Side-chain preferences of a minibinder against an Ignavibacteriales VWA domain-containing protein

An exposed helical leucine, set among lysines and arginines, distinguished the site studied here on a VWA domain-containing protein from Ignavibacteriales.

The target sequence was: MKKDYTHISVILDRSGSMNAIKTEVIGGFNSFLEIQQKDEEQATLTLVQFDSANPYEVIHSFKPLKEIPKLTANTFVPRGLTPLLDAIGRGILDVNSFIKTLDKKERPEKVVFVIITDGQENNSREFTKARVTDLIKKKTEKKNWQFVFLSADLNAIEDAKGYGISAKATAGYMSNGFVFHRVFEEASSEVSSYRKSLKDKIELKKDEDK

The starting minibinder, of 70 residues, was: SSEDLTEAEIDDLVWMAEYLILMIREVRGKKMSREEKEKIIKEIKKELEEILKKLPPENRRYLRRLLRRD

Predicted structure:
Amino acid sequence: MKKDYTHISVILDRSGSMNAIKTEVIGGFNSFLEIQQKDEEQATLTLVQFDSANPYEVIHSFKPLKEIPKLTANTFVPRGLTPLLDAIGRGILDVNSFIKTLDKKERPEKVVFVIITDGQENNSREFTKARVTDLIKKKTEKKNWQFVFLSADLNAIEDAKGYGISAKATAGYMSNGFVFHRVFEEASSEVSSYRKSLKDKIELKKDEDK
Amino acid sequence: SSEDLTEAEIDDLVWMAEYLILMIREVRGKKMSREEKEKIIKEIKKELEEILKKLPPENRRYLRRLLRRD
């Protein structure tokens, strides 16, 4: 594996309910991106947006991080339902498959998934909760892949724990703009520390510490 | 040689097979000629079958069930 190379895979909910927080999501993603682009460690980024009209739309695939453009109101247009399990499951399999095509010394040492949603699963047809849970657990245990779950919905945060994502790697960004921005900044800071090998896990500070 | 595979090797083969099944479904939904779709799907199915031969029966049953779903 290539030391100091991280692949960041962002799975971004584009369902209709995201319209209510569209500006915050764009600002949060762009803040996350800007912080990550300042780090010197090699990184590539995949961006997937999903809704019921297109349950897995690849916007960027393993693109050098410094080449990723900002998200805009024209490139993030929410609609439809929330096939969340399909997006996560397909995202894991796509990243796994692409990495397997690389020579072993070119493979990223680190893989981070950042899942951004405001709602609960309600439209998946390909993956069960049990299958996604198994995928997450095996990739975490065998490869130390990190899964970060950011949601505006407390019930979706409970669902993420059921997927096997560490409670410490989940955070709620309530419908309050102040909390939203801070959650994305904290997530980006933790990902940067992980990329620099300053930490071996990504852990988010909970609201109870505020 | 399914009797020689570790759990990790089985997992890797299953994940690749699942990916190939998703690719078949994706090709079916693309706007291209039926003939072109059939050629691509035939090649993917050939690779999938090579993976299935290596896997224990329970994994093969799971993956064949997954392949039949629309």
């Amino acid at each position: 594996m290539k030391k100091d190379y991280t692949h960041i895979s962002v799975i971004l909910d584009r369902s209709g309910s995201m319209n209510a927080i569209k500006t915050e999501v764009i600002g949060g993603f762009n803040s996350f991106l800007e912080i990550q682009q300042k780090d010197e460690e090699q990184a590539t980024l995949t961006l997937v947006q999903f809704d019921s009209a297109n349950p897995y739309e690849v916007i960027h695939s393993f693109k050098p991080l410094k080449e990723i453009p900002k998200l805009t109101a024209n490139t993030f247009v929410p609609r439809g339902l929330t096939p969340l399990l399909d997006a996560i499951g397909r995202g894991i399999l796509d990243v796994n498959s692409f990495i397997k095509t690389l020579d072993k010394k070119e493979r990223p040492e680190k893989v981070v998934f950042v899942i951004i949603t405001d709602g609960q699963e309600n439209n998946s047809r390909e993956f069960t909760k049990a299958r996604v849970t198994d995928l997450i657990k095996k990739k975490t245990e065998k490869k130390n892949w990190q899964f970060v779950f950011l949601s505006a919905d407390l019930n979706a945060i409970e669902d993420a724990k059921g997927y096997g994502i560490s409670a410490k790697a989940t955070a709620g960004y309530m419908s309050n703009g102040f909390v939203f921005h801070r959650v994305f900044e904290e997530a980006s800071s933790e990902v940067s520390s992980y990329r620099k090998s300053l930490k071996d896990k990504i852990e988010l500070k909970k609201d109870e510490d505020k | 040689s399914s009797e020689d595979l570790t759990e990790a090797e089985i997992d890797d083969l299953v994940w690749m097979a699942e990916y190939l099944i998703l690719m078949i479904r994706e090709v079916r939904g693309k706007k291209m000629s039926r003939e072109e779709k059939e050629k691509i799907i035939k090649e993917i199915k050939k690779e999938l079958e090579e993976i299935l031969k290596k896997l224990p029966p329970e994994n093969r049953r799971y993956l064949r069930r997954l392949l039949r779903r629309d």

All structures were computed, and the effect of each edit was judged from a prediction of the interface rather than measured.

The binder initially met the target mainly through its first helix. Its W15 and Y19 lay against that leucine, L93, while its D11, D12, E18 and E26 paired with surrounding basic residues. Each variant was compared with the parent sequence, the best design up to that point, and edits were carried forward only where stated.

1. R25→V was predicted to be severely damaging. In the first helix, R25 had rested against target E126 and formed a salt bridge with it. A short, neutral valine cannot make that pairing, which may explain why the binder could no longer be placed reliably.

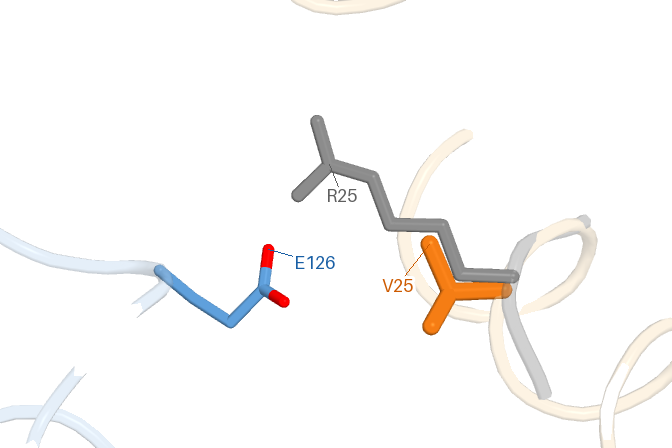
R25→V is overlaid on the earlier pose near target E126, with the old side chain gray, the new one orange and the target blue. Each close-up shows one of several predicted models, with close polar atoms joined by dashes; a bond that most other predictions lack is treated as absent in the text.

2. Y19→S + D70→Q gave a far poorer predicted binder, with no dependable placement. Y19 had covered target L93, D94 and S97, whereas terminal D70 only grazed target R125. Loss of the aromatic ring seemed the likelier cause, although the edits were not separated.

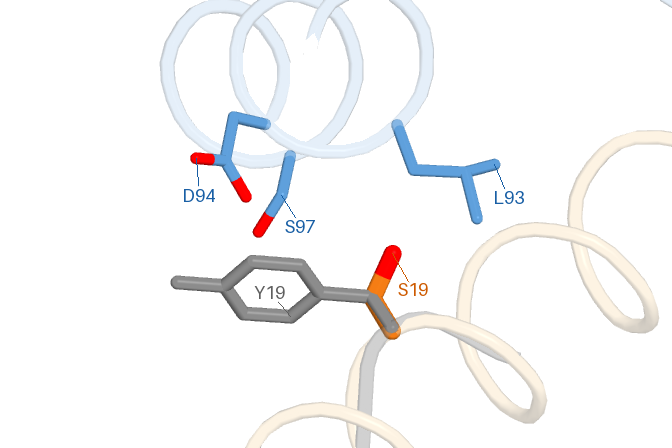
Y19→S is overlaid on the earlier pose beside target L93, D94 and S97.

3. Y19→L + E26→D was predicted to bind much worse. Leucine replaced the ring lying on target L93, D94 and S97, and aspartate shortened the acid paired with target R90. The resulting pose was too uncertain to show which contacts survived.

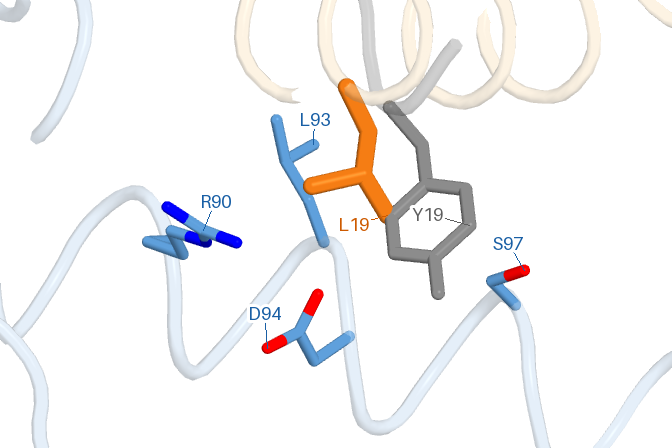
Y19→L is shown with target R90, L93, D94 and S97.

4. E18→N + Y19→F was predicted to destabilize the complex greatly, leaving its geometry unresolved. The binder lost both the charge that paired with target R131 and the hydroxyl of the tyrosine beside target D94 and S97. Either loss could have been responsible.

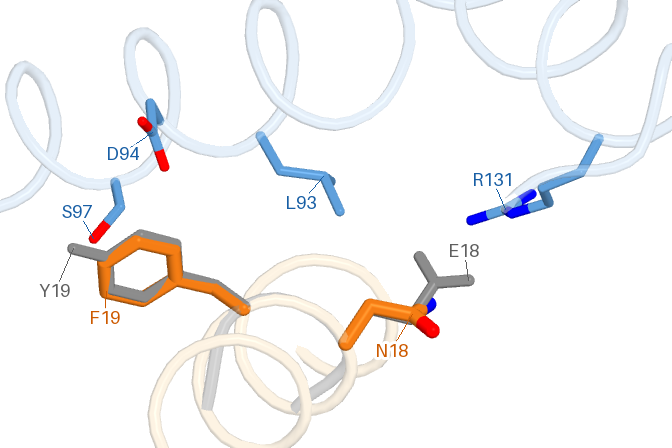
E18→N + Y19→F is overlaid on the earlier pose with target L93, D94, S97 and R131.

5. R61→A was predicted to be tolerated, with essentially no change. Consistent with this, neither side chain at this third-helix position made lasting contact with the target.

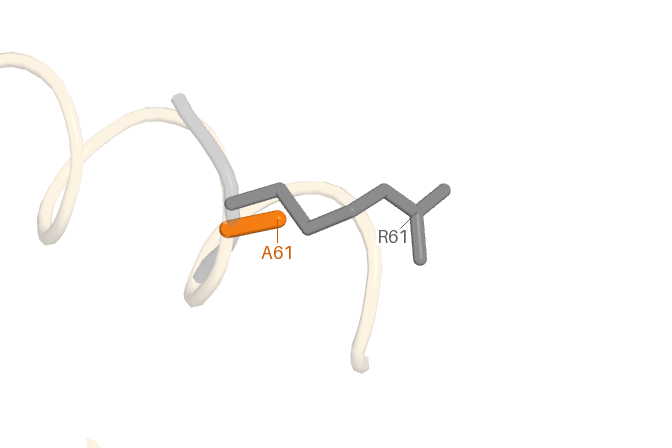
R61→A is shown with no target residue close enough to draw.

6. E26→D alone left predicted binding about the same. The shorter acid still paired with target R90. Binder L22 also settled against R90, while binder R25 lost its close packing with target E126 but kept the salt bridge. This tolerance implicated Y19→L in variant 3.

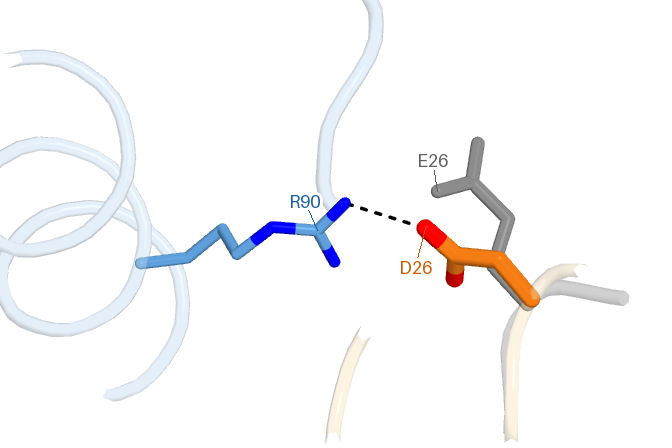
E26→D is shown with target R90.

7. W15→F + Y19→F was predicted to be highly damaging, and no reliable pose emerged. W15 had spanned target L93, L135, K138 and K139. Phenylalanine offered a smaller ring there and no hydroxyl at binder position 19, so keeping both positions aromatic was apparently insufficient.

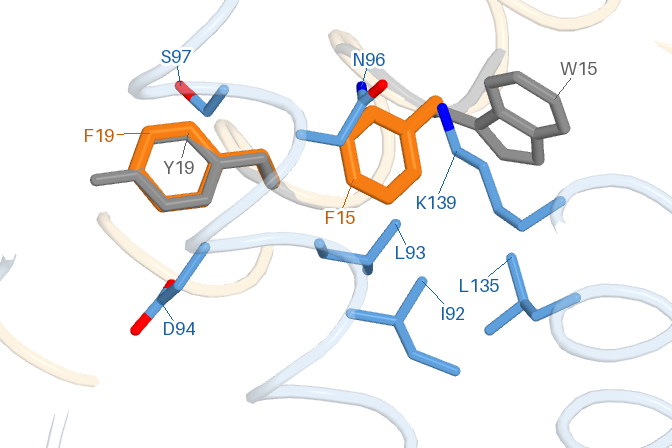
W15→F + Y19→F is overlaid on the earlier pose with target I92, L93, D94, N96, S97, L135 and K139.

8. A8→D + E26→D was predicted to be advantageous. Early in the first helix, A8 had only brushed target K142, whereas D8 lay against it and formed a salt bridge. D26 maintained the pairing with target R90. Because E26→D alone had been neutral, the new charge pair probably supplied the gain. Both edits entered the parent sequence.

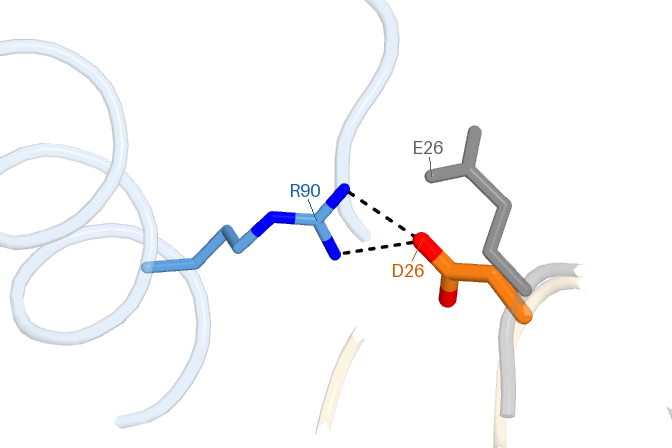
The E26→D edit of this variant is shown beside target R90.

9. W15→Y produced a better predicted binder and was retained. Tyrosine preserved contact with target L93, L135 and K139, and exchanged K138 for N96. A ring bearing a hydroxyl plausibly suited this patch, where leucines adjoin a polar amide.

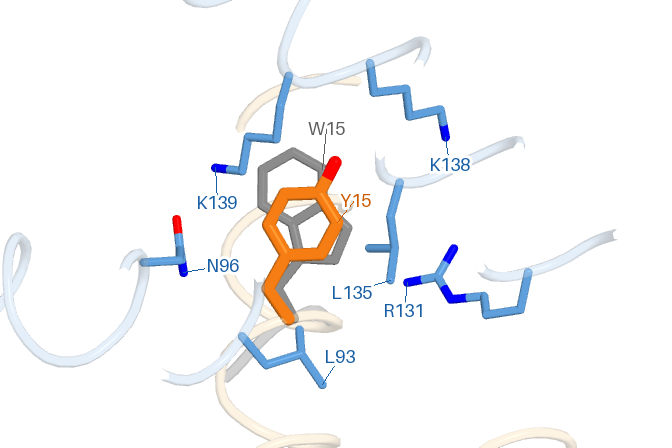
W15→Y is shown with target L93, N96, R131, L135, K138 and K139.

10. Y15→F + D26→E was predicted to bind worse. F15 lost target N96 and touched K138, as tryptophan had, while E26 still paired with target R90. Since the two acids had earlier been interchangeable, the missing hydroxyl was the more probable cause.

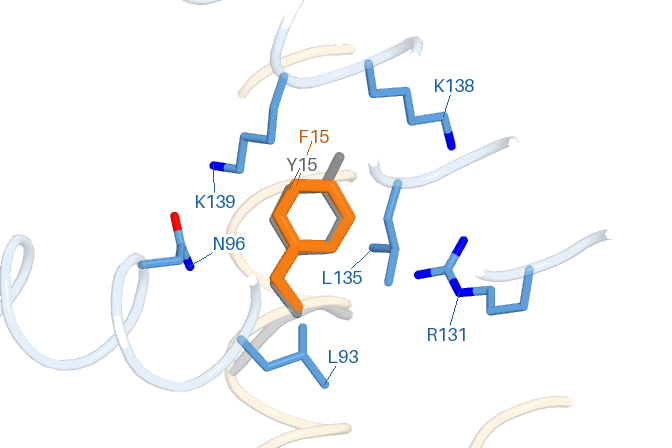
Y15→F is shown with target L93, N96, R131, L135, K138 and K139.

11. G29→R + P57→A was predicted to stabilize the complex, and both edits were carried forward. Where glycine had made no persistent contact, R29 reached from the first helix to form a salt bridge with target E126, despite the nearby positive charge of target R90. Position 57, in the third helix, stayed out of the interface. The new bridge was a plausible explanation, but an effect of replacing a helical proline could not be excluded.

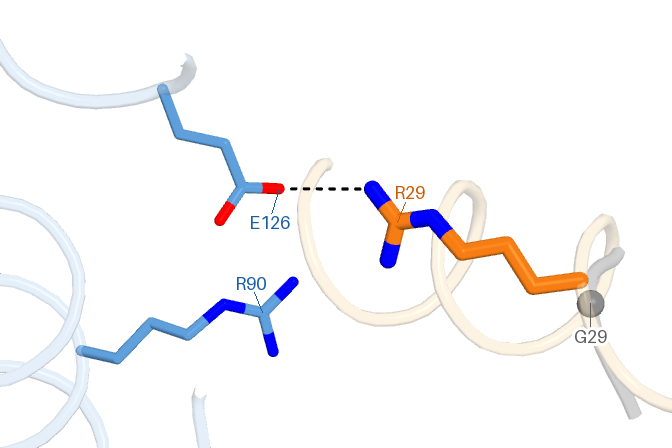
G29→R is shown with target R90 and E126.

12. R34→Q was predicted to be neutral. This second-helix position did not engage the target steadily as either arginine or glutamine.

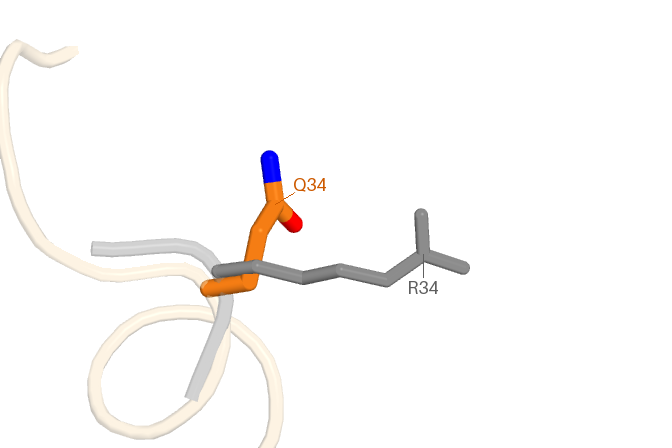
R34→Q is shown with no target residue within drawing range.

13. Y19→L + R69→K yielded a poorer predicted binder. In the parent sequence Y19 lay against target D94 and S97, but leucine touched L93 instead. In the third helix, K69 lost the arginine's faint contacts with target R125 and E126. Elsewhere, binder R25 regained its packing against target E126 and binder R29 was no longer close to target R90, which evidently did not compensate.

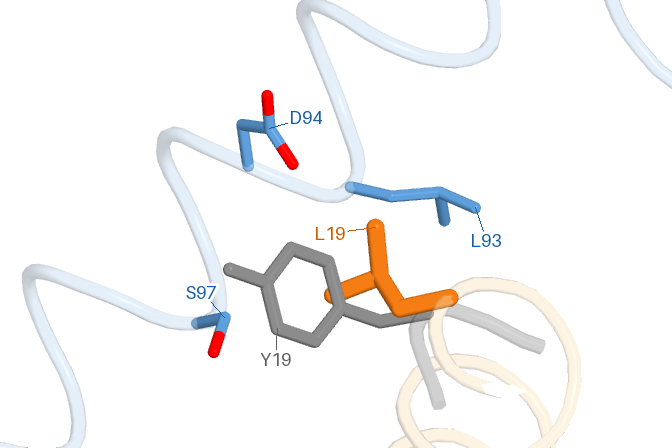
Y19→L is shown beside target L93, D94 and S97.

14. D26→Y was predicted to be strongly destabilizing. The salt bridge with target R90 disappeared, and tyrosine found no stable contact in its place. As both aspartate and glutamate had served here, the position appeared to need a negative charge, though the ring's bulk may also have mattered.

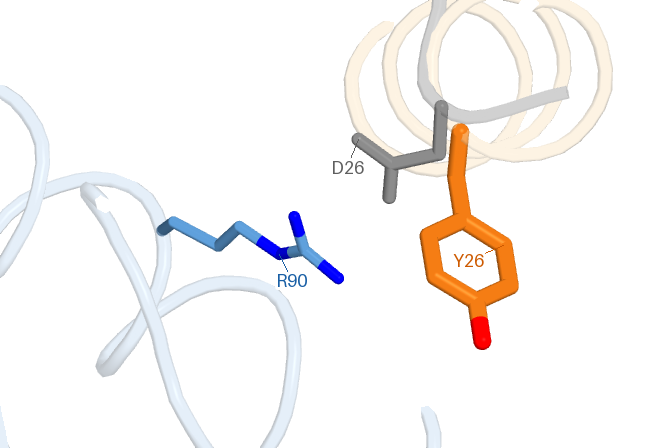
D26→Y is shown with target R90.

15. Y19→L + E38→D was predicted to bind far worse. L19 again traded target D94 and S97 for L93, and binder R25 again lay closely against target E126. Position 38, in the second helix, made no regular contact before or after, which pointed to the leucine.

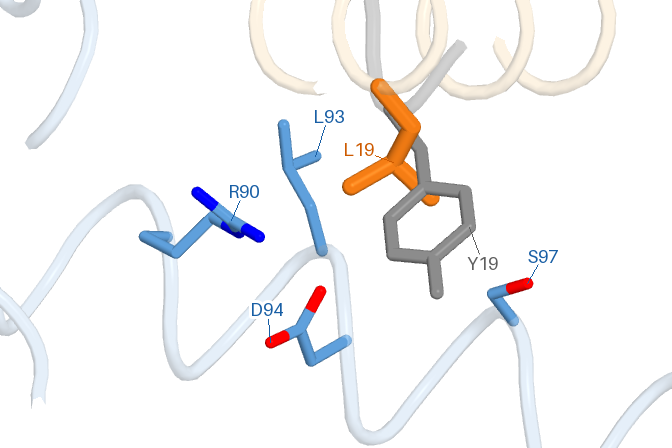
Y19→L appears with target R90, L93, D94 and S97.

16. Y15→N + Y62→Q was predicted to be damaging. N15 kept target L93 but lost N96, L135 and K139, suggesting that a small polar group could not replace the ring. The third helix also lost the marginal contact between Y62 and target R131, so the cost could not be assigned to one edit.

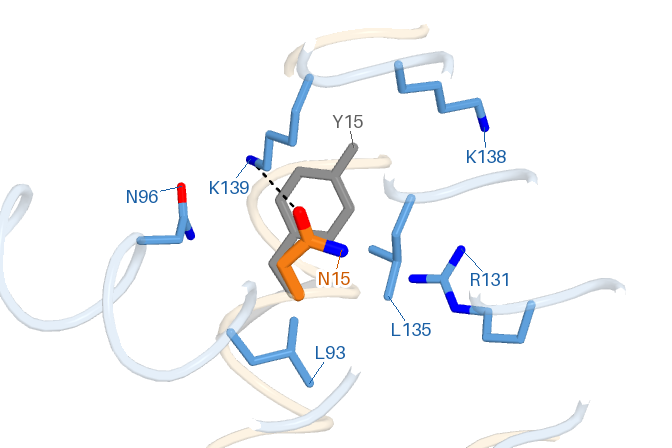
Y15→N is shown with target L93, N96, R131, L135, K138 and K139.

17. Y19→L alone made a much poorer predicted binder. Contact once more shifted from target D94 and S97 to L93, with binder R25 closing onto target E126. Leucine was thus sufficient for a large loss, probably because an aliphatic side chain matched the polar pair poorly. The contacts did not clearly explain why variant 13 had suffered less.

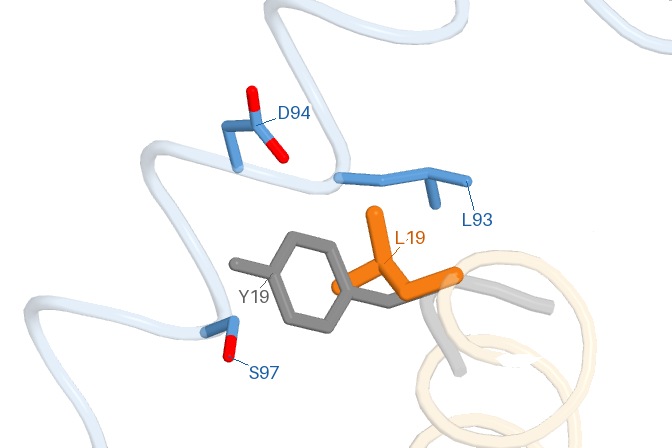
The single edit Y19→L is shown with target L93, D94 and S97.

The best design overall was variant 11, which carried A8→D + W15→Y + E26→D + G29→R + P57→A. It was predicted to bind far better than the starting design, through a confidently modelled interface.

Its sequence was: SSEDLTEDEIDDLVYMAEYLILMIRDVRRKKMSREEKEKIIKEIKKELEEILKKLPAENRRYLRRLLRRD

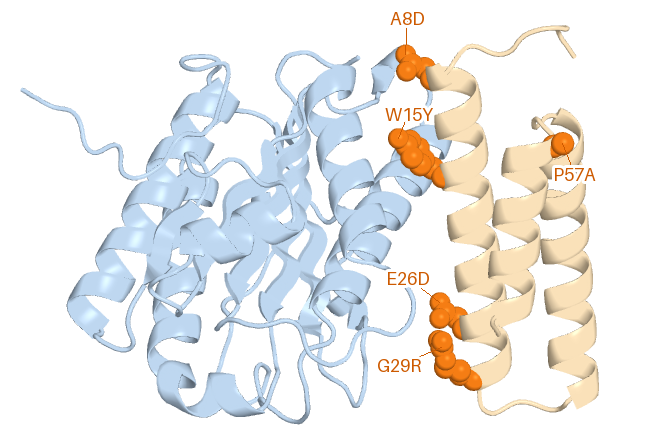
The final complex is shown with the target pale blue, the binder pale orange and the side chains that differ from the start as orange spheres.

Taken together, the predictions favored a binder helix with an aromatic centre and complementary charges on either side. Tyrosine was preferred at binder position 15, against target L93, N96, L135 and K139, and at position 19, against target D94 and S97. Binder M16 added packing against target S97, as did binder L22 against target R90 and F127, although neither was varied.

Around this centre, the predictions favored acids facing the target's basic residues: aspartate at position 8 for K142, and either acid at position 26 for R90. Binder E7, D11, D12 and E18 paired with target K142, K138, K100 and R131 respectively, but were not tested individually. Target E126 was best met by arginine at position 25 and probably also at position 29.

The clearest changes to avoid were leucine at position 19, valine at 25 and tyrosine at 26. Every other replacement of either central tyrosine also lowered predicted binding, though always alongside a second edit. Away from the interface, the substitutions at binder positions 34 and 61 made little predicted difference.